Biochemist: Which surface of the target does the binder cover? The target is an RNA polymerase sigma-70 region 2 domain-containing protein from Mycoplasmatota, possibly just one domain of it.

Target sequence: MKTEKELVNQLYTHNQEAFREIYAKYYKLVFSKINEISKDAETSKDLTQDTFIKMWTNIHTLEYNSNFKAWLMTIAKNTALDFVKTKKDVELMEEFQLDSAKFDEKIMLEYQIDLKSILNETEYMVIGLTTAFGMKRREVAEYMGKPLGTVLRVYSEAIKKIKAFYEHPTE

Starting binder, a 70-residue minibinder: PSPQIMDILKLLRKIERKLRAGAMSRREGRGALDYAEFLINEARRDGEDPEDVRELRRYLARLRRLLAAQ

Here is the predicted structure of the unmutated complex.
């Protein structure tokens, strides 16, 4: 029977059987910790997936002889806490977005708006991910590694710029 | 298709959206696709329909090529 240290060492080489053993050992504990915070089973399932993806992706950052369990549970806790903060921020922004619901990709194409000429790089990415690829602001924040409040503010500023340009198209 | 197969398909679609948006580093994409592969292998171990598993593996292969092209 392999020790946890042996399994973790095999994770550094992306050994699938070691991952399976770690996943089986910790899945319920990770889910339970996340569910205590998110309080929604479907959300907790998604956040548990994110946790194990983060574990797999970042295992090389875990220092030798570090406490693997503590490290994994920290990822789980932070993932769930970030979600809860994000949910509150999205609920506020969704009220704002209802006022802006008329803006869509088709209008931009019809007026031939050059988004790169009016948006900075961050604004351009947030708008592209939300409008062209259908990502929710929470998903954009998760992807970019930014606080949701930051993404919401950037989105709001980008929409203001696009609306101003749309109301006064270049002649 | 079973709930297990549908969950994996949903994950692959989420990964594809992020990859096409340029919203995923190469390392993040590899990790997510490795996790999807793990789930596909679990589905095979659980006795899911071999054709469903084969279709998921073809989708995974397309996404690995998409990631490599970035």
């Amino acid at each position: 029977m392999k020790t946890e240290k042996e399994l973790v060492n095999q994770l550094y080489t992306h050994n699938q059987e070691a991952f399976r053993e770690i996943y089986a050992k910790y899945y319920k504990l990770v889910f339970s910790k996340i569910n205590e915070i998110s309080k929604d089973a479907e959300t907790s399932k998604d956040l548990t997936q994110d946790t194990f993806i983060k574990m797999w992706t970042n295992i090389h950052t875990l220092e030798y002889n570090s406490n693997f369990k503590a490290w994994l549970m920290t990822i789980a806790k932070n993932t769930a806490l970030d979600f809860v903060k994000t949910k509150k921020d999205v609920e506020l922004m969704e009220e704002f977005q209802l006022d802006s619901a008329k803006f869509d990709e088709k209008i931009m194409l019809e007026y031939q708006i050059d988004l790169k000429s009016i948006l900075n790089e961050t604004e351009y990415m947030v708008i592209g991910l939300t409008t062209a690829f259908g990502m929710k602001r929470r998903e954009v924040a998760e992807y970019m590694g930014k606080p949701l409040g930051t993404v919401l503010r950037v989105y709001s500023e980008a929409i203001k710029k696009i609306k101003a340009f749309y109301e006064h198209p270049t002649e | 298709p079973s709930p297990q197969i549908m969950d994996i398909l949903k994950l692959l679609r989420k990964i594809e959206r992020k990859l096409r948006a340029g919203a995923m580093s190469r390392r993040e994409g590899r990790g997510a696709l490795d996790y999807a592969e793990f789930l596909i292998n679990e589905a095979r171990r659980d006795g899911e329909d071999p054709e469903d598993v084969r279709e998921l593996r073809r989708y995974l292969a397309r996404l690995r090529r998409l990631l490599a092209a970035q």

Structural biologist: A largely helical surface, where aromatic side chains such as Phe19, Tyr23 and Trp56 lie among polar and charged ones. Every structure and outcome here is a computed prediction, with no binding measurements behind it.

Biochemist: The first step is Arg27Ser/Tyr35Glu, both in the binder's second helix. What do the original residues touch?

Structural biologist: That is unclear, because the starting design has no reliable placement on the target. The variant is a poorer predicted binder. It cannot be placed reliably either, so contacts offer no explanation, and we keep the starting sequence as the working design.

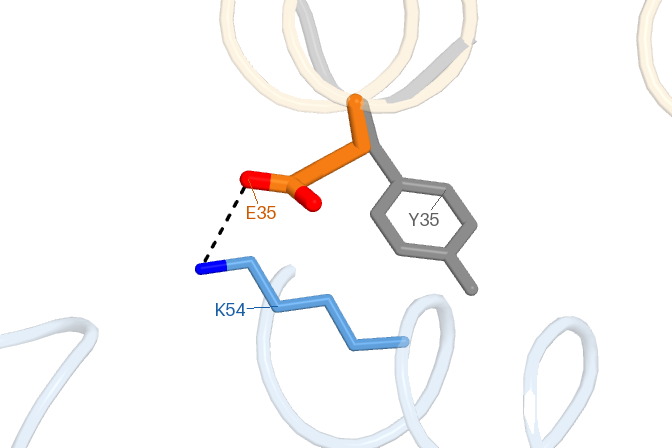
Tyr35Glu near target Lys54, with the old binder laid onto the new pose; the old side chain is gray, the new one orange and target residues blue. Throughout, dashed lines are the polar contacts of just the one model drawn; the text counts only contacts that most of the models share.

Biochemist: What about Gly31Ala, in the same helix?

Structural biologist: Gly31 likewise has no contacts we can assign. With alanine, predicted binding is far stronger, and this becomes the working design. The binder now takes a definite position, with Ala31 against target Trp56 and Thr57. Alanine favors a helix more than glycine does, so it probably steadies the helix while its methyl group fills a little nonpolar space.

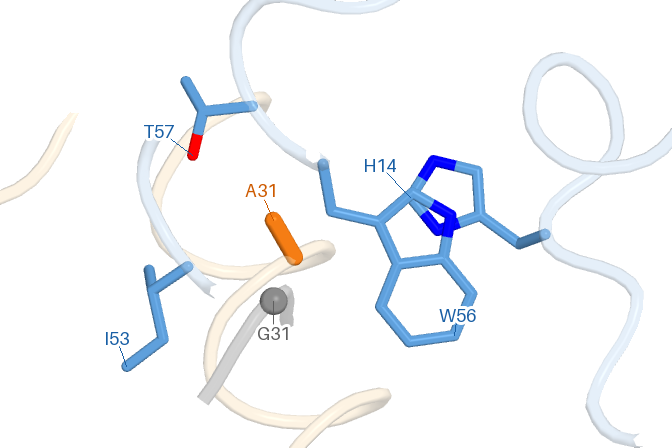
Gly31Ala with target His14, Ile53, Trp56 and Thr57.

Biochemist: Next comes Arg30Gln/Glu37Arg, also in the second helix.

Structural biologist: Binder Arg30 rests against target His14, and Glu37 against target Gln16. The pair is inferior by the score, so we drop it. Arg37 still meets Gln16, but Gln30 only grazes His14. The binder shifts, and its Leu11 and Asp34 lose their packing on target Gln49 and His14, respectively. Looser cover over His14 may be the cost, though the two mutations cannot be separated.

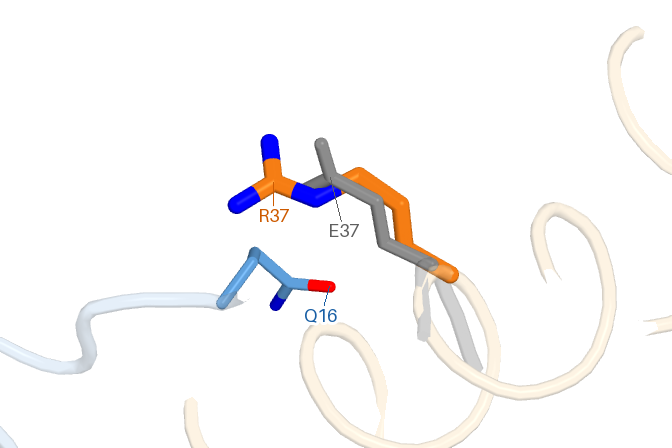
Glu37Arg beside target Gln16.

Biochemist: What does Phe38Met do?

Structural biologist: Phe38, in the second helix, lies against target Phe19, Arg20 and Tyr23, with a backbone-mediated hydrogen bond to Gln16. Methionine makes a much poorer predicted binder and is not kept. It reaches Phe19, Arg20 and Tyr23 too, but the Gln16 bond disappears and the binder moves. Binder Asp34 gains a hydrogen bond to target Trp56, while Arg27 loses one to His60, Arg30 leaves His14 and Leu11 leaves Gln49. A flexible chain seems unable to seat the helix as a flat ring does.

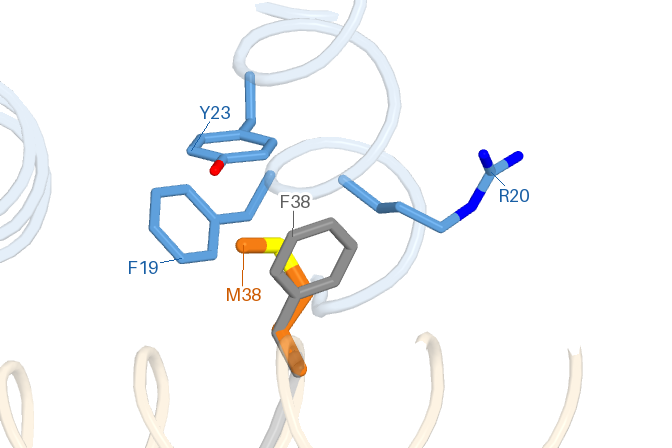
Phe38Met with target Phe19, Arg20 and Tyr23, the old binder laid onto the new pose.

Biochemist: And Phe38Leu?

Structural biologist: This replaces the same ring on target Phe19, Arg20 and Tyr23. Predicted binding is much weaker, so phenylalanine stays. The variant has no dependable position on the target, which suggests that being hydrophobic is not enough here.

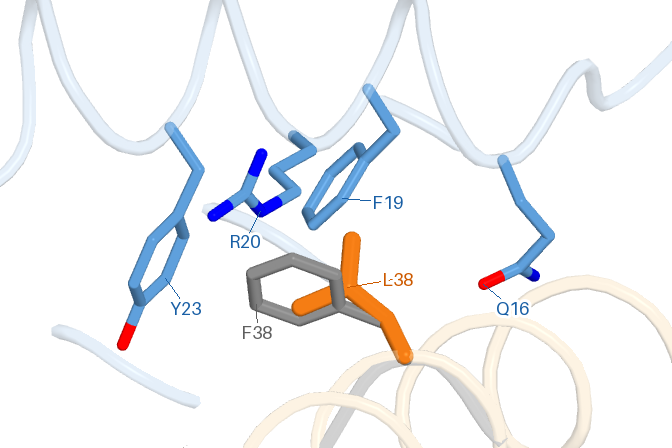
Phe38Leu with target Gln16, Phe19, Arg20 and Tyr23, the variant laid onto the earlier design's pose.

Biochemist: One helical turn along, there is Glu42Phe.

Structural biologist: Binder Glu42 forms a salt bridge with target Arg20. The mutant is far inferior by the score and is set aside. No trustworthy arrangement of the complex emerges. Phenylalanine can stack against arginine, but it cannot supply the opposite charge, and that is the likely loss.

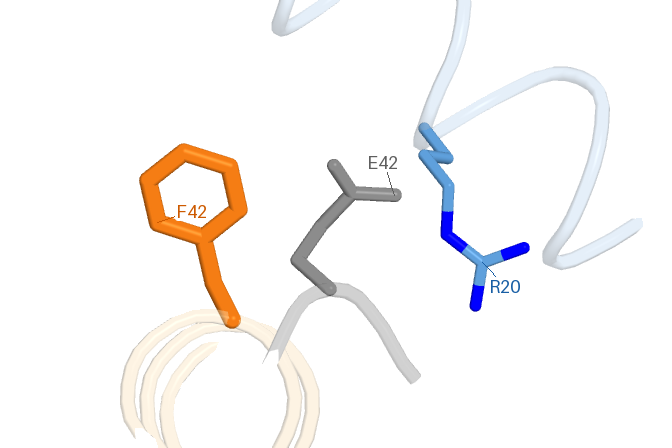
Glu42Phe beside target Arg20.

Biochemist: How does Glu28His fare, near the start of that helix?

Structural biologist: Glu28 only brushes target Thr57. Histidine gives far weaker predicted binding, and we retain glutamate. The binder's placement becomes uncertain, which so light a contact does not explain. The negative charge or glutamate's support of the helix might matter.

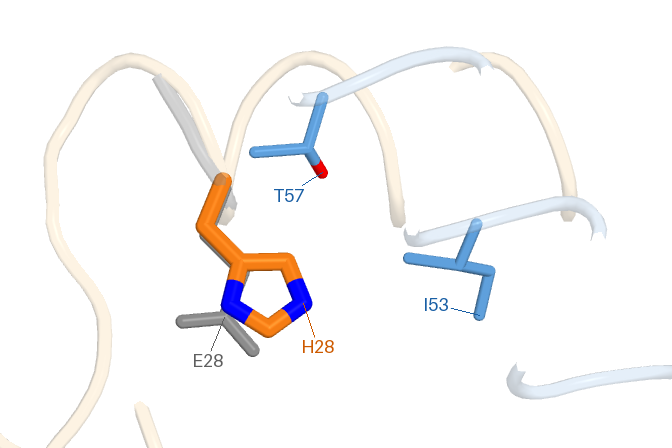
Glu28His with target Ile53 and Thr57, the variant laid onto the earlier design's pose.

Biochemist: Then Leu11Ser/Asn41Leu?

Structural biologist: Leu11, in the binder's first helix, sits against target Gln49, and Asn41, in the second, just reaches target Gln16. Together the mutations give a much poorer predicted binder, which we discard. It finds no convincing position. Losing leucine's nonpolar bulk is a plausible cause, but Asn41Leu could contribute too.

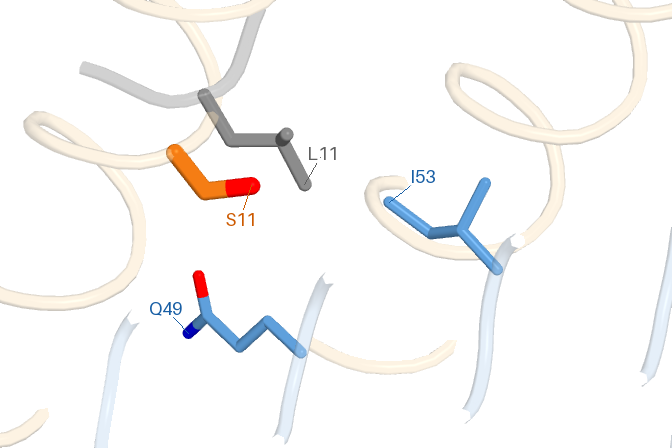
Leu11Ser with target Gln49 and Ile53.

Biochemist: Back at position 38, what about Phe38Ile?

Structural biologist: Again this removes the ring that covers target Phe19, Arg20 and Tyr23. By the score it is far inferior, and the working design stands. The complex cannot be modelled with confidence. Methionine, leucine and isoleucine all lack a broad aromatic face, so I infer that this patch favors one.

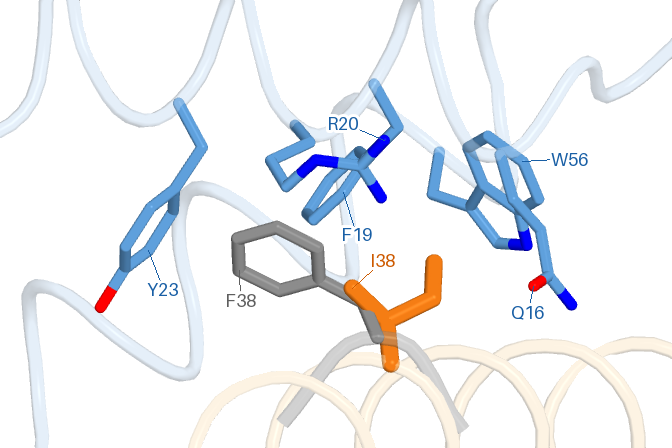
Phe38Ile with target Gln16, Phe19, Arg20, Tyr23 and Trp56.

Biochemist: What happens with Leu19Ile/Arg65Ala?

Structural biologist: These sit in the binder's first and third helices, and neither makes lasting contact with the target. Predicted binding is essentially unchanged, and the pair is not adopted. The replacements also stay clear of the target, which probably explains the indifference.

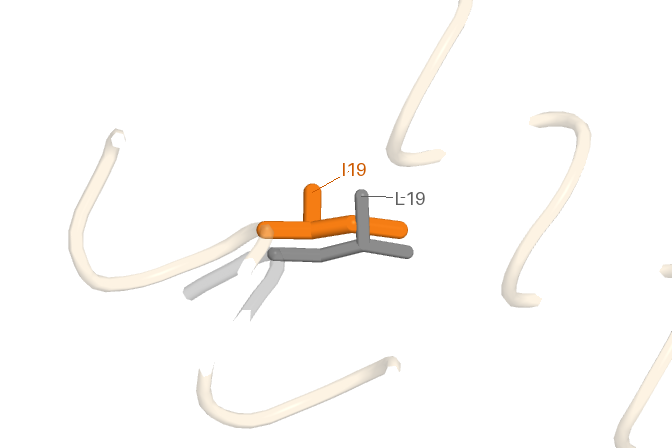
Leu19Ile, with no target residue close enough to be drawn.

Biochemist: And Glu42Pro?

Structural biologist: It replaces the binder's salt-bridge partner for target Arg20. The result is a far poorer predicted binder, so Glu42 remains. No reliable placement survives. Like phenylalanine, proline removes the charge, and it may additionally distort the helix because it lacks a backbone amide hydrogen.

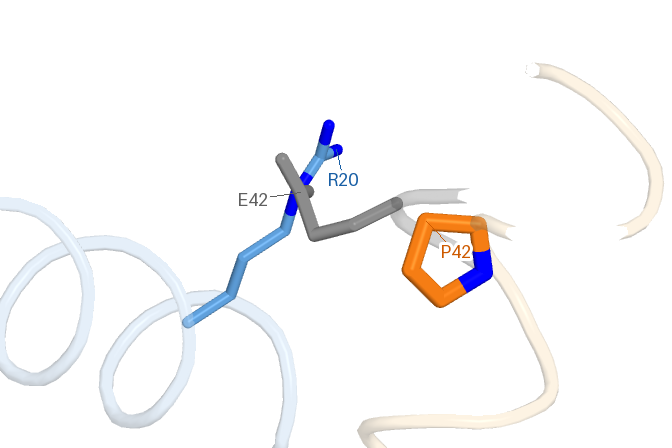
Glu42Pro beside target Arg20.

Biochemist: The next step is Leu39Gln.

Structural biologist: Leu39, in the second helix, makes only glancing contact with target Tyr23. Predicted binding is stronger with glutamine, and the mutation joins Gly31Ala in the working design. Gln39 hydrogen-bonds to Tyr23, and the binder shifts, with its Ala23 now against target Tyr143. An amide probably suits this spot because it can engage a polar group on the tyrosine, which leucine cannot.

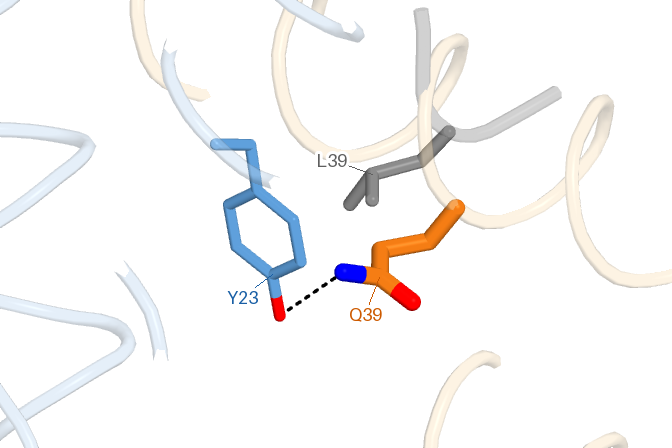
Leu39Gln beside target Tyr23.

Biochemist: What do you see for Ser25Thr/Leu67Phe?

Structural biologist: Binder Ser25 lies in a loop and Leu67 in the third helix, neither in steady contact with the target. The variant is superior by the score, so both mutations are carried forward. The new residues form no lasting target contacts either, and binder Ala23 and Arg27 lose their packing on target Tyr143 and Thr57, respectively. The contacts do not account for the gain. An effect on the binder's own fold is possible, but neither mutation can be credited alone.

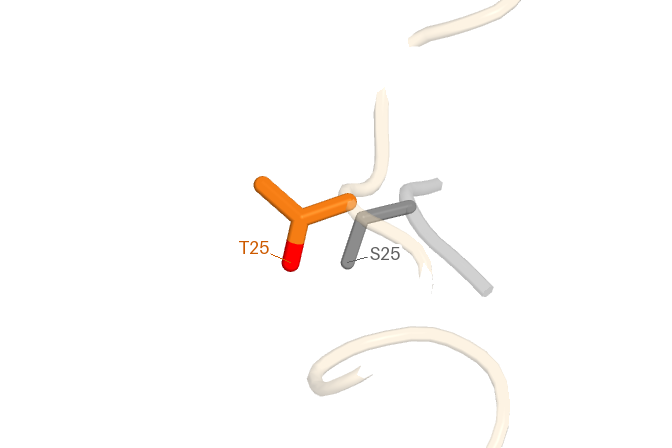
Ser25Thr, with no target residue near enough to be drawn.

Biochemist: How about Asp34Gln, in the middle of the second helix?

Structural biologist: Asp34 lies against target His14 and Trp56, with a hydrogen bond to His14 and a backbone-mediated one to Gln16. Glutamine weakens predicted binding, so aspartate stays. Gln34 keeps the packing but neither hydrogen bond, and binder Glu37 and Phe38 also lose their links to Gln16. The short carboxylate apparently fits this polar network better than a longer, neutral amide.

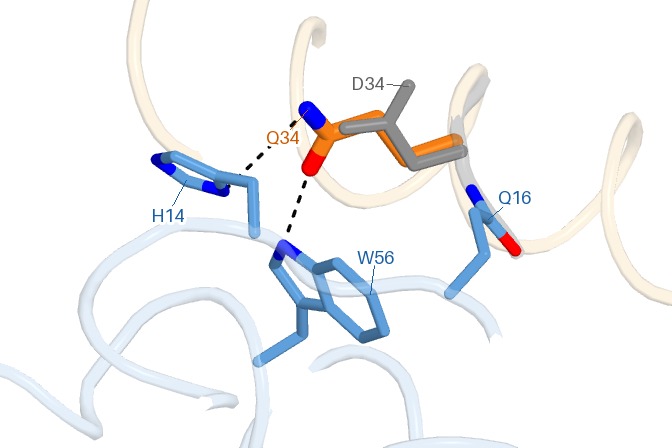
Asp34Gln with target His14, Gln16 and Trp56.

Biochemist: And Leu11Gln by itself?

Structural biologist: In the current working design, Leu11 lightly touches target Gln49 and Ile53. The mutant is a much poorer predicted binder and is left behind. Gln11 makes the same light contacts, but elsewhere binder Tyr35 leaves target Phe52, Gln39 loses its bond to Tyr23, and Glu42 no longer packs against Arg20. Leucine may help hold the second helix in position. That would also fit the earlier serine variant, although it carried another mutation.

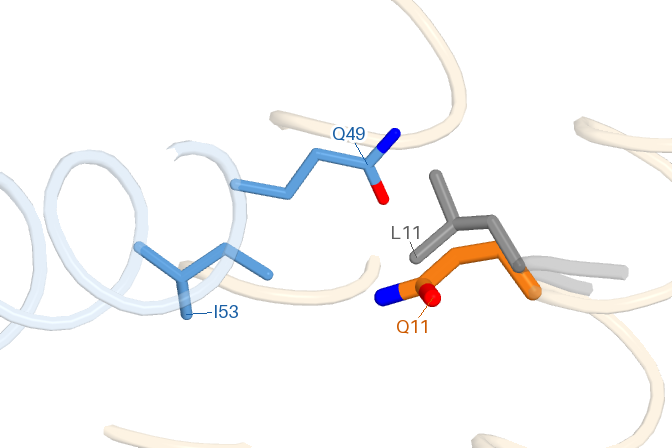
Leu11Gln with target Gln49 and Ile53.

Biochemist: What does Lys18Thr change?

Structural biologist: Lys18, in the binder's first helix, has no persistent target contact. The variant is about level by the score, and we keep lysine. Threonine gains no steady contact, so the position seems to contribute little to the interface.

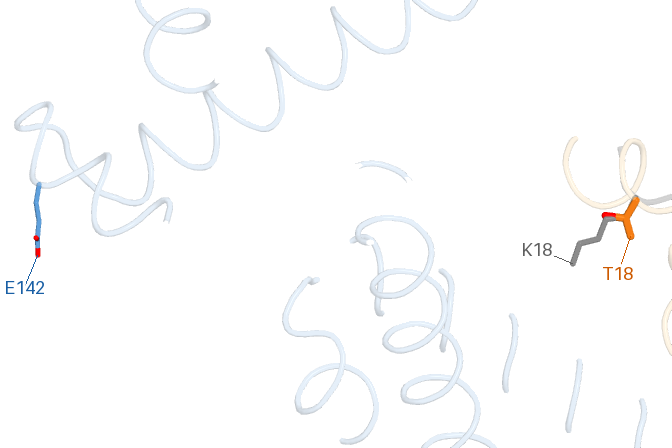
Lys18Thr near target Glu142.

Biochemist: Which design is best overall?

Structural biologist: The one carrying Ser25Thr/Gly31Ala/Leu39Gln/Leu67Phe. It is a far better predicted binder than the start, and its interface is modelled with confidence.

Final sequence: PSPQIMDILKLLRKIERKLRAGAMTRREGRAALDYAEFQINEARRDGEDPEDVRELRRYLARLRRLFAAQ

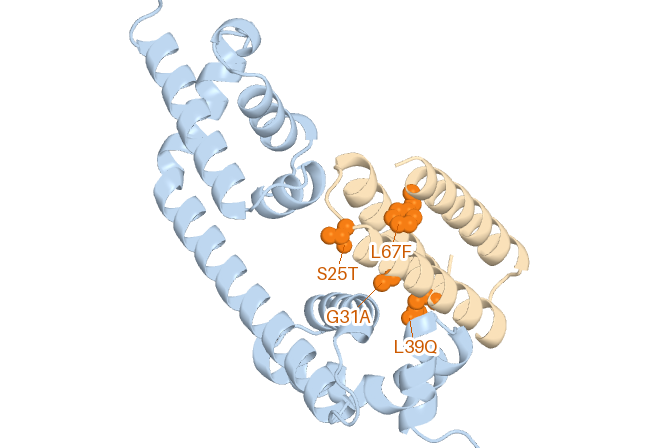
The whole final complex, with the target pale blue, the binder pale orange and the side chains that differ from the start as orange spheres.

Biochemist: So what does this target want from a binder?

Structural biologist: The predictions favor an interface carried mainly by the binder's second helix. They favor alanine over glycine at 31, against target Trp56 and Thr57, and an aromatic ring at 38, over Phe19, Arg20 and Tyr23. Binder Tyr35 spans target Phe19, Tyr23, Gln49, Phe52 and Ile53, though it is never mutated alone.

Around that core they favor matched polar groups: binder Asp34 for target His14 and Gln16, Gln39 for Tyr23, and Glu42 for Arg20. In the final model, binder Asp7, Lys10, Lys14 and Arg45 also form salt bridges with target Lys45, Asp46, Asp50 and Glu17, respectively, but no step tests them.

The predictions argue against aliphatic replacements at binder position 38, a polar residue at 11, glutamine at 34, and phenylalanine or proline at 42. They also favor keeping Leu11 and Glu28 despite their light contacts, so a residue that hardly meets the target is not necessarily free to change.